Q: The target is sporulation protein YabP from an Oscillospiraceae bacterium: MDGGVFMQNNSIAAPQNIVMENRKNLRVSGVKDIDSFTETRIVLSTIMGELVIRGEDLHVTALDAETGDFSMTGNISSCVYSRKSVMDGPIKKLFR

The starting binder is a nanobody, numbered sequentially along its chain: EVQLVESGGGLVQAGGSLRLSCAASGSNTNRYHQRWYRQAPGKQRELVASIFGDGDRLYVDSVKGRFTISRDNAENTLYLQMNSLKPEDTAVYYCWDRPNPNTSIGYWGQGTQVTVSS

A model of the two together, with the target as the first chain:
């Protein structure tokens, strides 16, 4: 896939917002996908990277397929961007 | 690539039940994330239920307890059992399939109309 090596340095035109209220409600914009869900852990793929939400009694209330507007409820203990993978071509051989 | 065809929609009275099917065809046999979305008139297409690659299931609150998502991998078919239907469930229902965990590419079906009369 030659197109895959093309790095398009896009300026972020759409901001991402994360709004948490009372550690019980969370809204996130720019969600591309829900990668996993349990009542204690939700993993979102977003325009700004992977977002991991942990807590208890977590429920998804909405996800808009076009805008990526996501909302959820529960007892939220953390909302953390995870480490992004970085791939360098020259050191890929050392990277197993 | 994956082609998706929904069926099982129709007109039903409030309190009734319907079972939607989504038959997948094509050369891709992987099953990763599969979902049902719906789009009511004048509204955006919104998530209803998801079944993940590990088999975990998710329902949005408005359908939890009434709808059940399931799949039959031998038949390449995704299902949505809809019980206790309400007029607000009226929508075009779409299946969605992301068969490859290494890409974000998902495929959409054509949709099937569900109409719930009061």

A: All structures and binding effects here are computed predictions, with no experimental measurement behind them.

Q: Does the replacement N28I push the binder's predicted affinity up or down?

A: Down, steeply. Neither side chain at this CDR1 position keeps steady contact with the target. Binder H33 gains hydrogen bonds while binder D61 loses its hold on target H59 and V60, so the effect seems indirect. The starting design remains the reference.

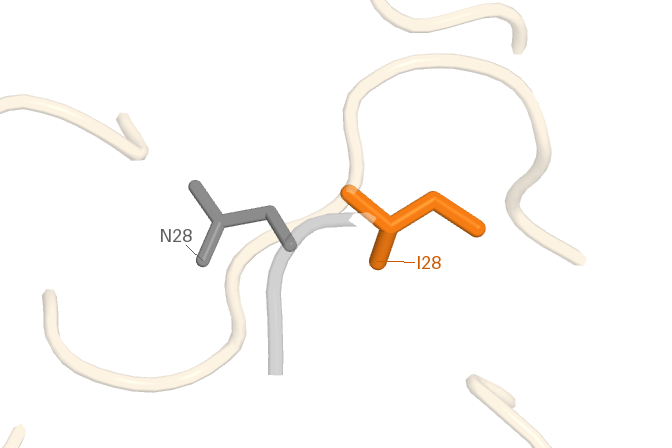
N28I, with no target residue near enough to draw; close-ups show old side chains in gray, new ones in orange and target residues in blue. Only one of the repeated predictions is pictured each time, with dashes for its possible hydrogen bonds; only those that persist from model to model count as bonds in the text.

Q: Does L58M make a better or a worse binder?

A: A much worse one, by prediction. Binder L58, in CDR2, rests against the hydrophobic target residues I34, F37 and V60. Methionine is also nonpolar, but longer and more flexible, and leaves no reliable binding pose.

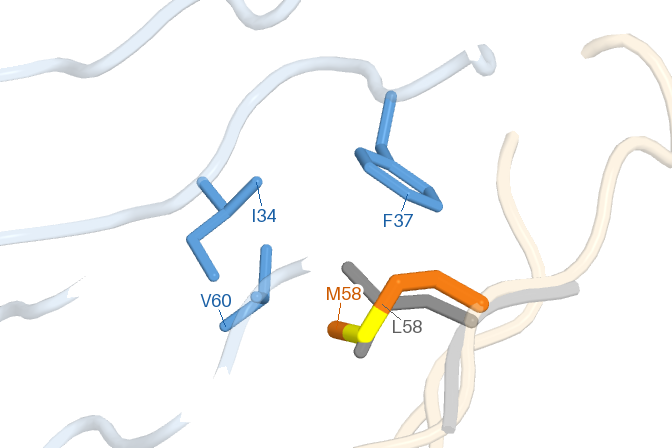
L58M beside target I34, F37 and V60.

Q: Up, down or flat: what does R98H do to computed binding?

A: Down, sharply. Binder R98, in CDR3, forms salt bridges with target D33 and D35. Histidine, shorter and mostly uncharged, manages only a hydrogen bond to D33, and is probably a poor match for this acidic pair.

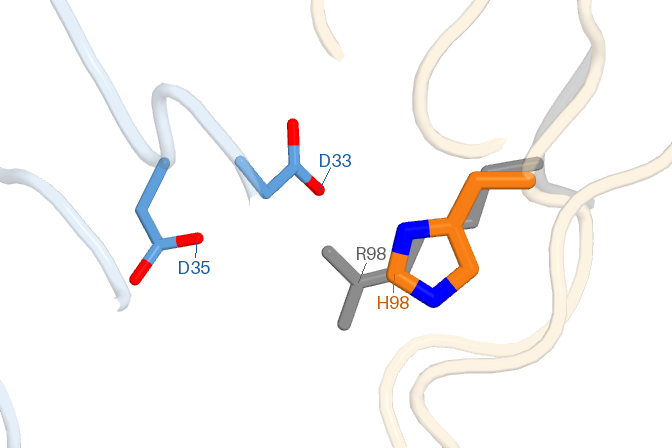
R98H with target D33 and D35.

Q: Which way does L58I move the expected affinity?

A: Far down, and the pose becomes uncertain. Isoleucine matches leucine's size but branches nearer the backbone, which suggests that shape matters against target I34, F37 and V60.

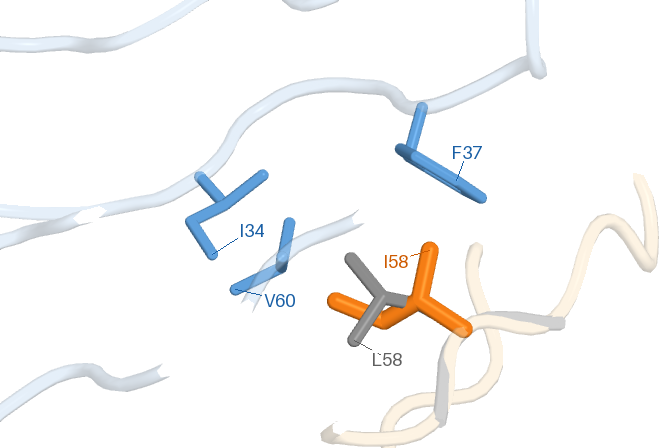
L58I overlaid on the reference pose, with target I34, F37 and V60.

Q: Is the binder better or worse with R35F?

A: Much worse, in the prediction. Binder R35, in CDR1, makes a salt bridge with target D33 and a hydrogen bond to the backbone of target I34. With phenylalanine, no dependable pose emerges; a rigid ring may fit badly beside these polar groups.

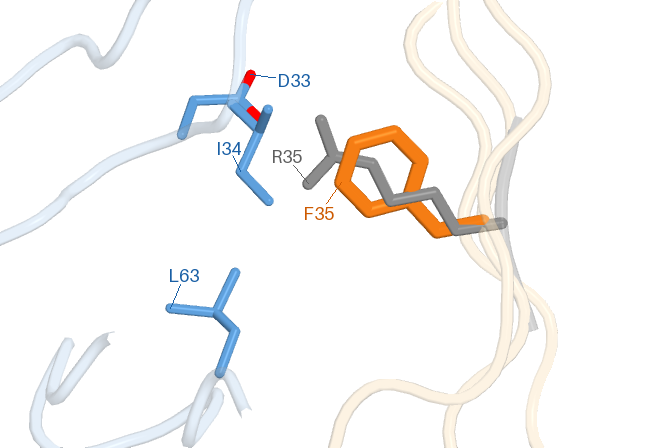
R35F overlaid on the reference pose, with target D33, I34 and L63.

Q: For D56Y, is modelled binding up, down or flat?

A: Down, by a lot. Binder D56, in CDR2, only grazes target F37 and T38, yet tyrosine leaves the binder's placement unresolved. Such light contacts do not explain the drop.

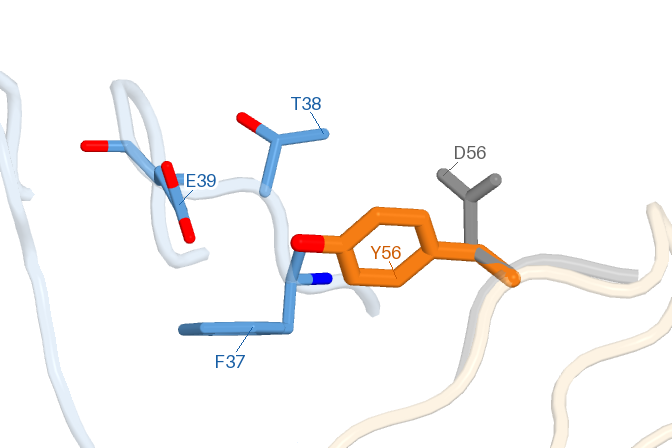
D56Y overlaid on the reference pose, with target F37, T38 and E39.

Q: Does L58K raise or lower the predicted affinity?

A: It lowers it greatly, leaving no trustworthy pose. Lysine would bring a charge to the nonpolar patch that leucine covers, and burying a charge is usually costly.

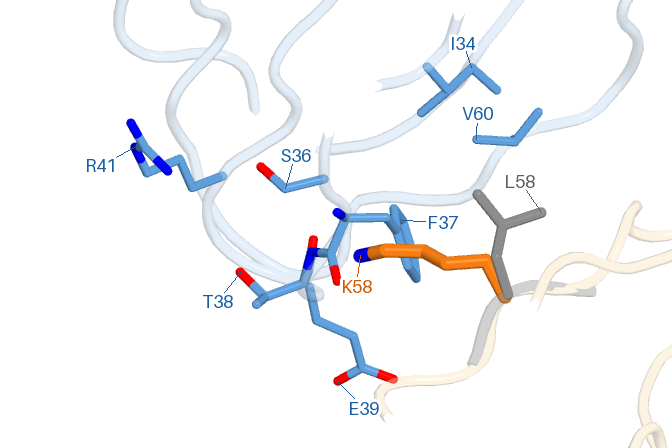
L58K overlaid on the reference pose, with nearby target residues including I34, F37 and V60.

Q: Would R98Y give a better binder or a worse one?

A: A far worse one is predicted, without a settled pose. Tyrosine can donate a hydrogen bond but offers target D33 and D35 no positive charge, and its ring may be hard to accommodate.

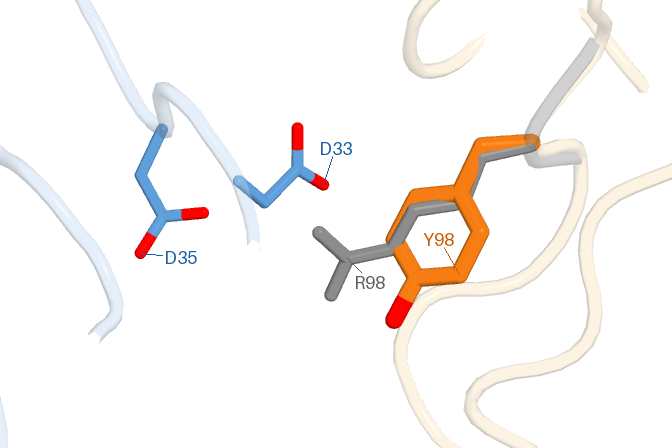
R98Y overlaid on the reference pose, with target D33 and D35.

Q: Up, down or flat for computed binding with R57I?

A: Up. Arginine and isoleucine alike merely brush target F37 from this CDR2 position, so the contacts do not account for the gain. Isoleucine might steady the strand that carries binder L58, but that is conjecture. The R57I variant becomes the reference.

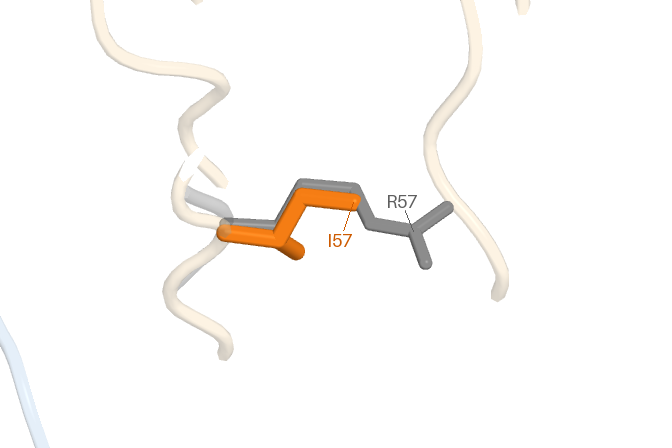
R57I, with no target residue close enough to show.

Q: On that reference, does L58N send the expected affinity up or down?

A: Down, heavily, with no credible pose. Asparagine is close to leucine in outline, but its polar amide is presumably a poor partner for target I34, F37 and V60.

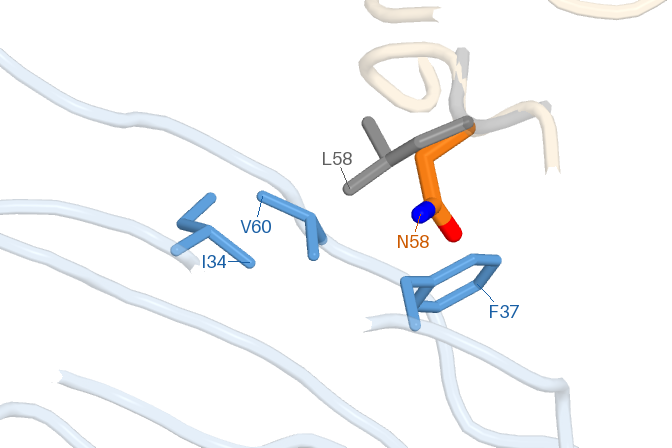
L58N overlaid on the reference pose, with target I34, F37 and V60.

Q: Does F52P leave the binder better or worse?

A: Far worse, as modelled. Binder F52, in CDR2, lies across target I34, D35, S36 and F37. Proline is probably too small to cover that stretch and may distort the binder's backbone; the complex has no clear arrangement.

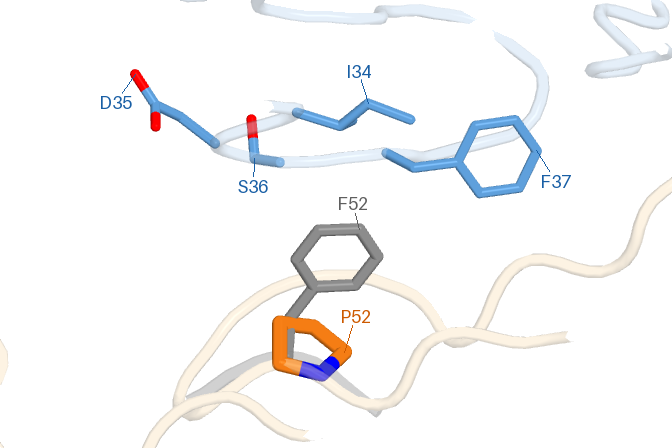
F52P overlaid on the reference pose, with target I34, D35, S36 and F37.

Q: Is predicted binding up, down or flat after D56F?

A: Down, a long way. As with tyrosine, the pose is undetermined. Removing the hydroxyl is no remedy, which points to either the ring's bulk or the loss of aspartate near target F37 and T38.

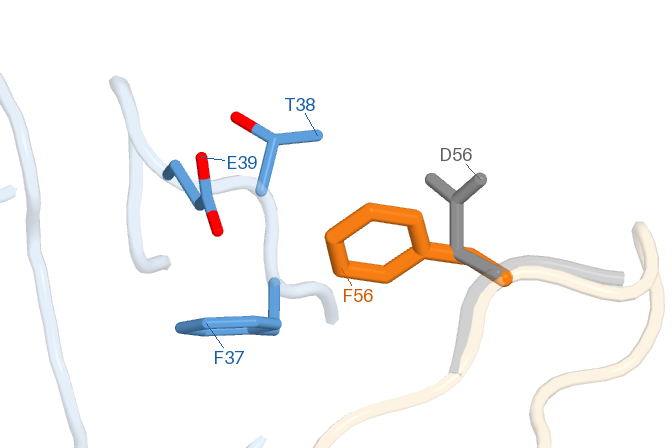
D56F overlaid on the reference pose, with target F37, T38 and E39.

Q: In which direction does L58F shift the computed affinity?

A: Steeply down, again without a reliable pose. A larger hydrophobic group fares as poorly as the other replacements here, so the patch at target I34, F37 and V60 seems to fit leucine quite specifically.

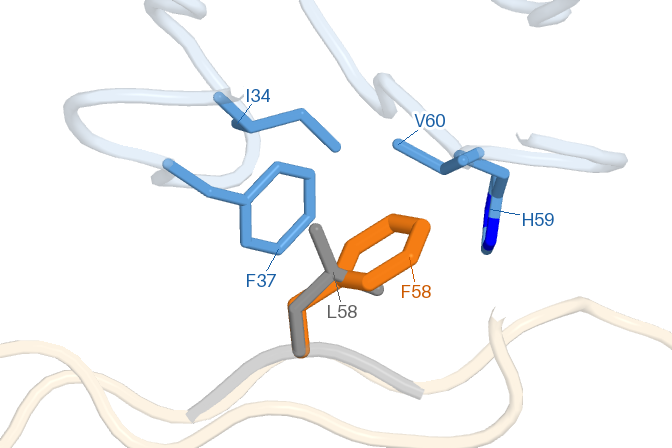
L58F overlaid on the reference pose, with target I34, F37, H59 and V60.

Q: Better or worse with D56T?

A: Much worse, the prediction says. Threonine still skims target F37 but no longer T38, and binder D61 loses its backbone hydrogen bond with target V60 and its packing on T61. Since a small residue also does badly, aspartate itself may matter, perhaps by shaping the CDR2 turn.

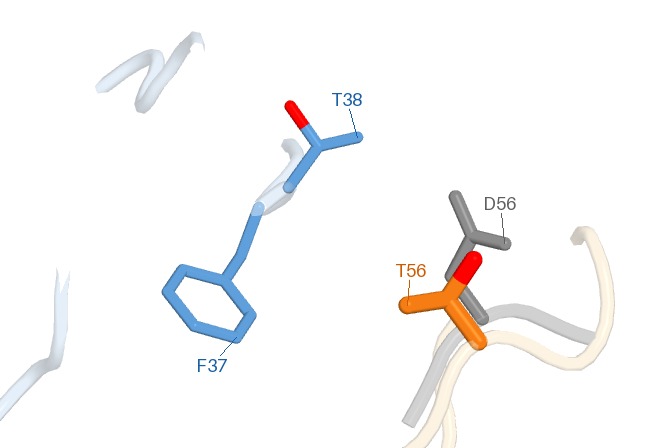
D56T near target F37 and T38.

Q: Up, down or flat: how does F52I affect expected binding?

A: Down, severely, with no convincing pose. Isoleucine keeps the position hydrophobic, but its branched side chain probably cannot replace the flat face that phenylalanine lays along target I34 to F37.

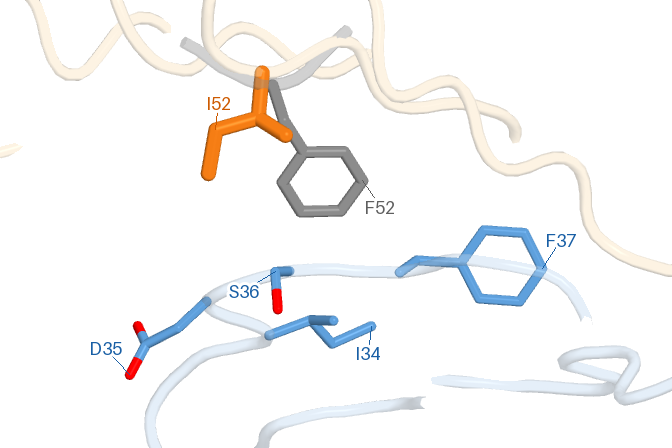
F52I overlaid on the reference pose, with target I34, D35, S36 and F37.

Q: Does R98G take the modelled affinity up or down?

A: Down, plainly but not drastically. Both salt bridges to target D33 and D35 vanish, and glycine makes no lasting contact. Histidine and tyrosine had larger drops, though against the earlier reference, hinting that an ill-fitting side chain adds to the cost of the lost charge.

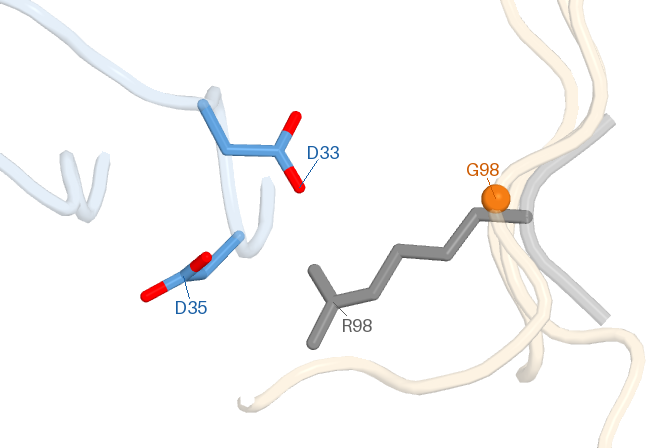
R98G with target D33 and D35.

Q: Does F52W make the binder better or worse?

A: Far worse, by prediction. Tryptophan still lies against target I34, D35 and S36, and adds hydrogen bonds to the backbone of I34 and D35, but it no longer packs against F37. Binder R35 also loses its bond to the I34 backbone, while binder H33 gains one to target D33. The new bonds apparently cannot make up for the altered fit.

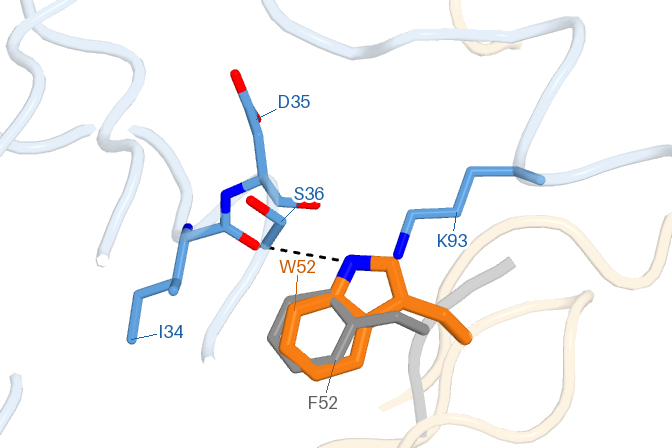
F52W with the reference binder overlaid on the new pose, showing target I34, D35, S36 and K93.

Q: Is computed binding up, down or flat with R35S?

A: Up. Serine makes no steady target contact, giving up arginine's salt bridge with target D33 and its bond to the I34 backbone. Yet binder H33 now hydrogen-bonds to target D33, binder W96 packs against that same residue, and binder S104 meets target K32, although binder D61 stops packing on target T61. A small side chain may let these neighbours settle onto the target, which the bulky phenylalanine would not allow. R57I/R35S becomes the reference.

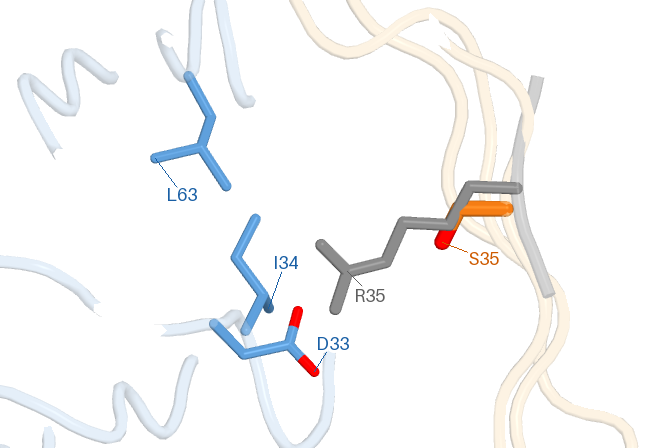
R35S with target D33, I34 and L63.

Q: Does T103R push the predicted affinity up or down?

A: Neither direction, it seems. Neither threonine nor arginine holds a steady target contact from this CDR3 position. A salt bridge appears elsewhere, between binder R45 and target E66, without an evident benefit. The replacement is not carried forward.

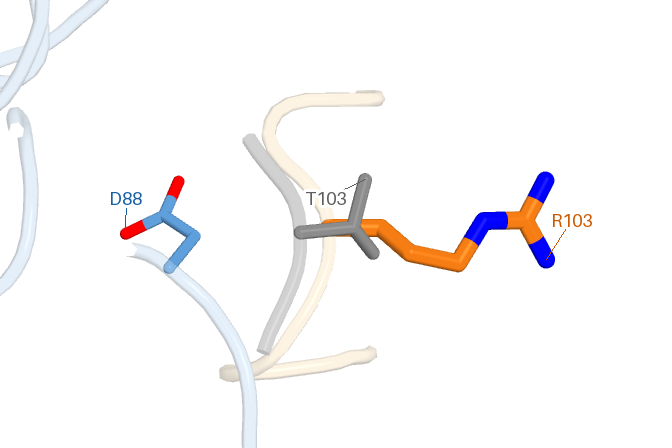
T103R near target D88.

Q: Which design comes out best overall?

A: The round 18 design, R57I/R35S, which is predicted to bind far better than the start and has a confidently modelled interface. Its sequence is: EVQLVESGGGLVQAGGSLRLSCAASGSNTNRYHQSWYRQAPGKQRELVASIFGDGDILYVDSVKGRFTISRDNAENTLYLQMNSLKPEDTAVYYCWDRPNPNTSIGYWGQGTQVTVSS

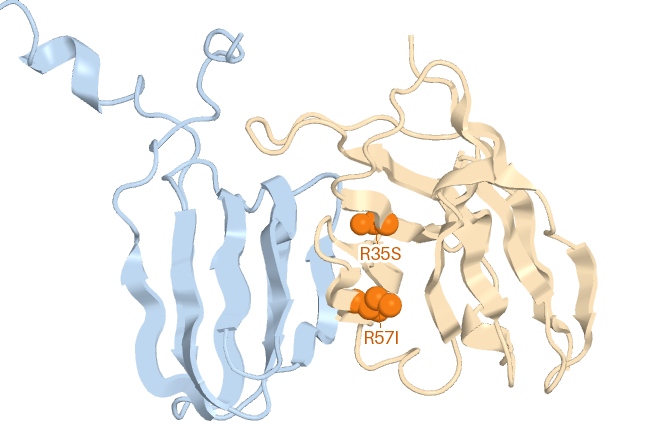
The final complex, with the target in pale blue, the binder in pale orange and the side chains changed by R57I/R35S as orange spheres.

Q: What does this target want from a binder?

A: The predictions favor closely fitted hydrophobic side chains in CDR2: leucine at binder position 58 against target I34, F37 and V60, and phenylalanine at 52 along target I34 to F37. They also favor arginine at binder 98 for the acidic pair D33 and D35, and a small serine at binder 35, with binder H33 and W96 engaging target D33. Isoleucine at binder 57 and aspartate at 56 are preferred for reasons the contacts leave unclear.

The framework supplies the rest of the modelled interface, though no round varies it. Binder R45, L47 and D61 form backbone hydrogen bonds with target A65, L63 and V60 respectively, and binder Y37 and W108 pack against target A65.

The predictions weigh against changing size, branching or polarity at binder 52 and 58, removing the positive charge at 98, placing phenylalanine at 35, and assuming that residues with little target contact, such as binder N28 and D56, are free to change.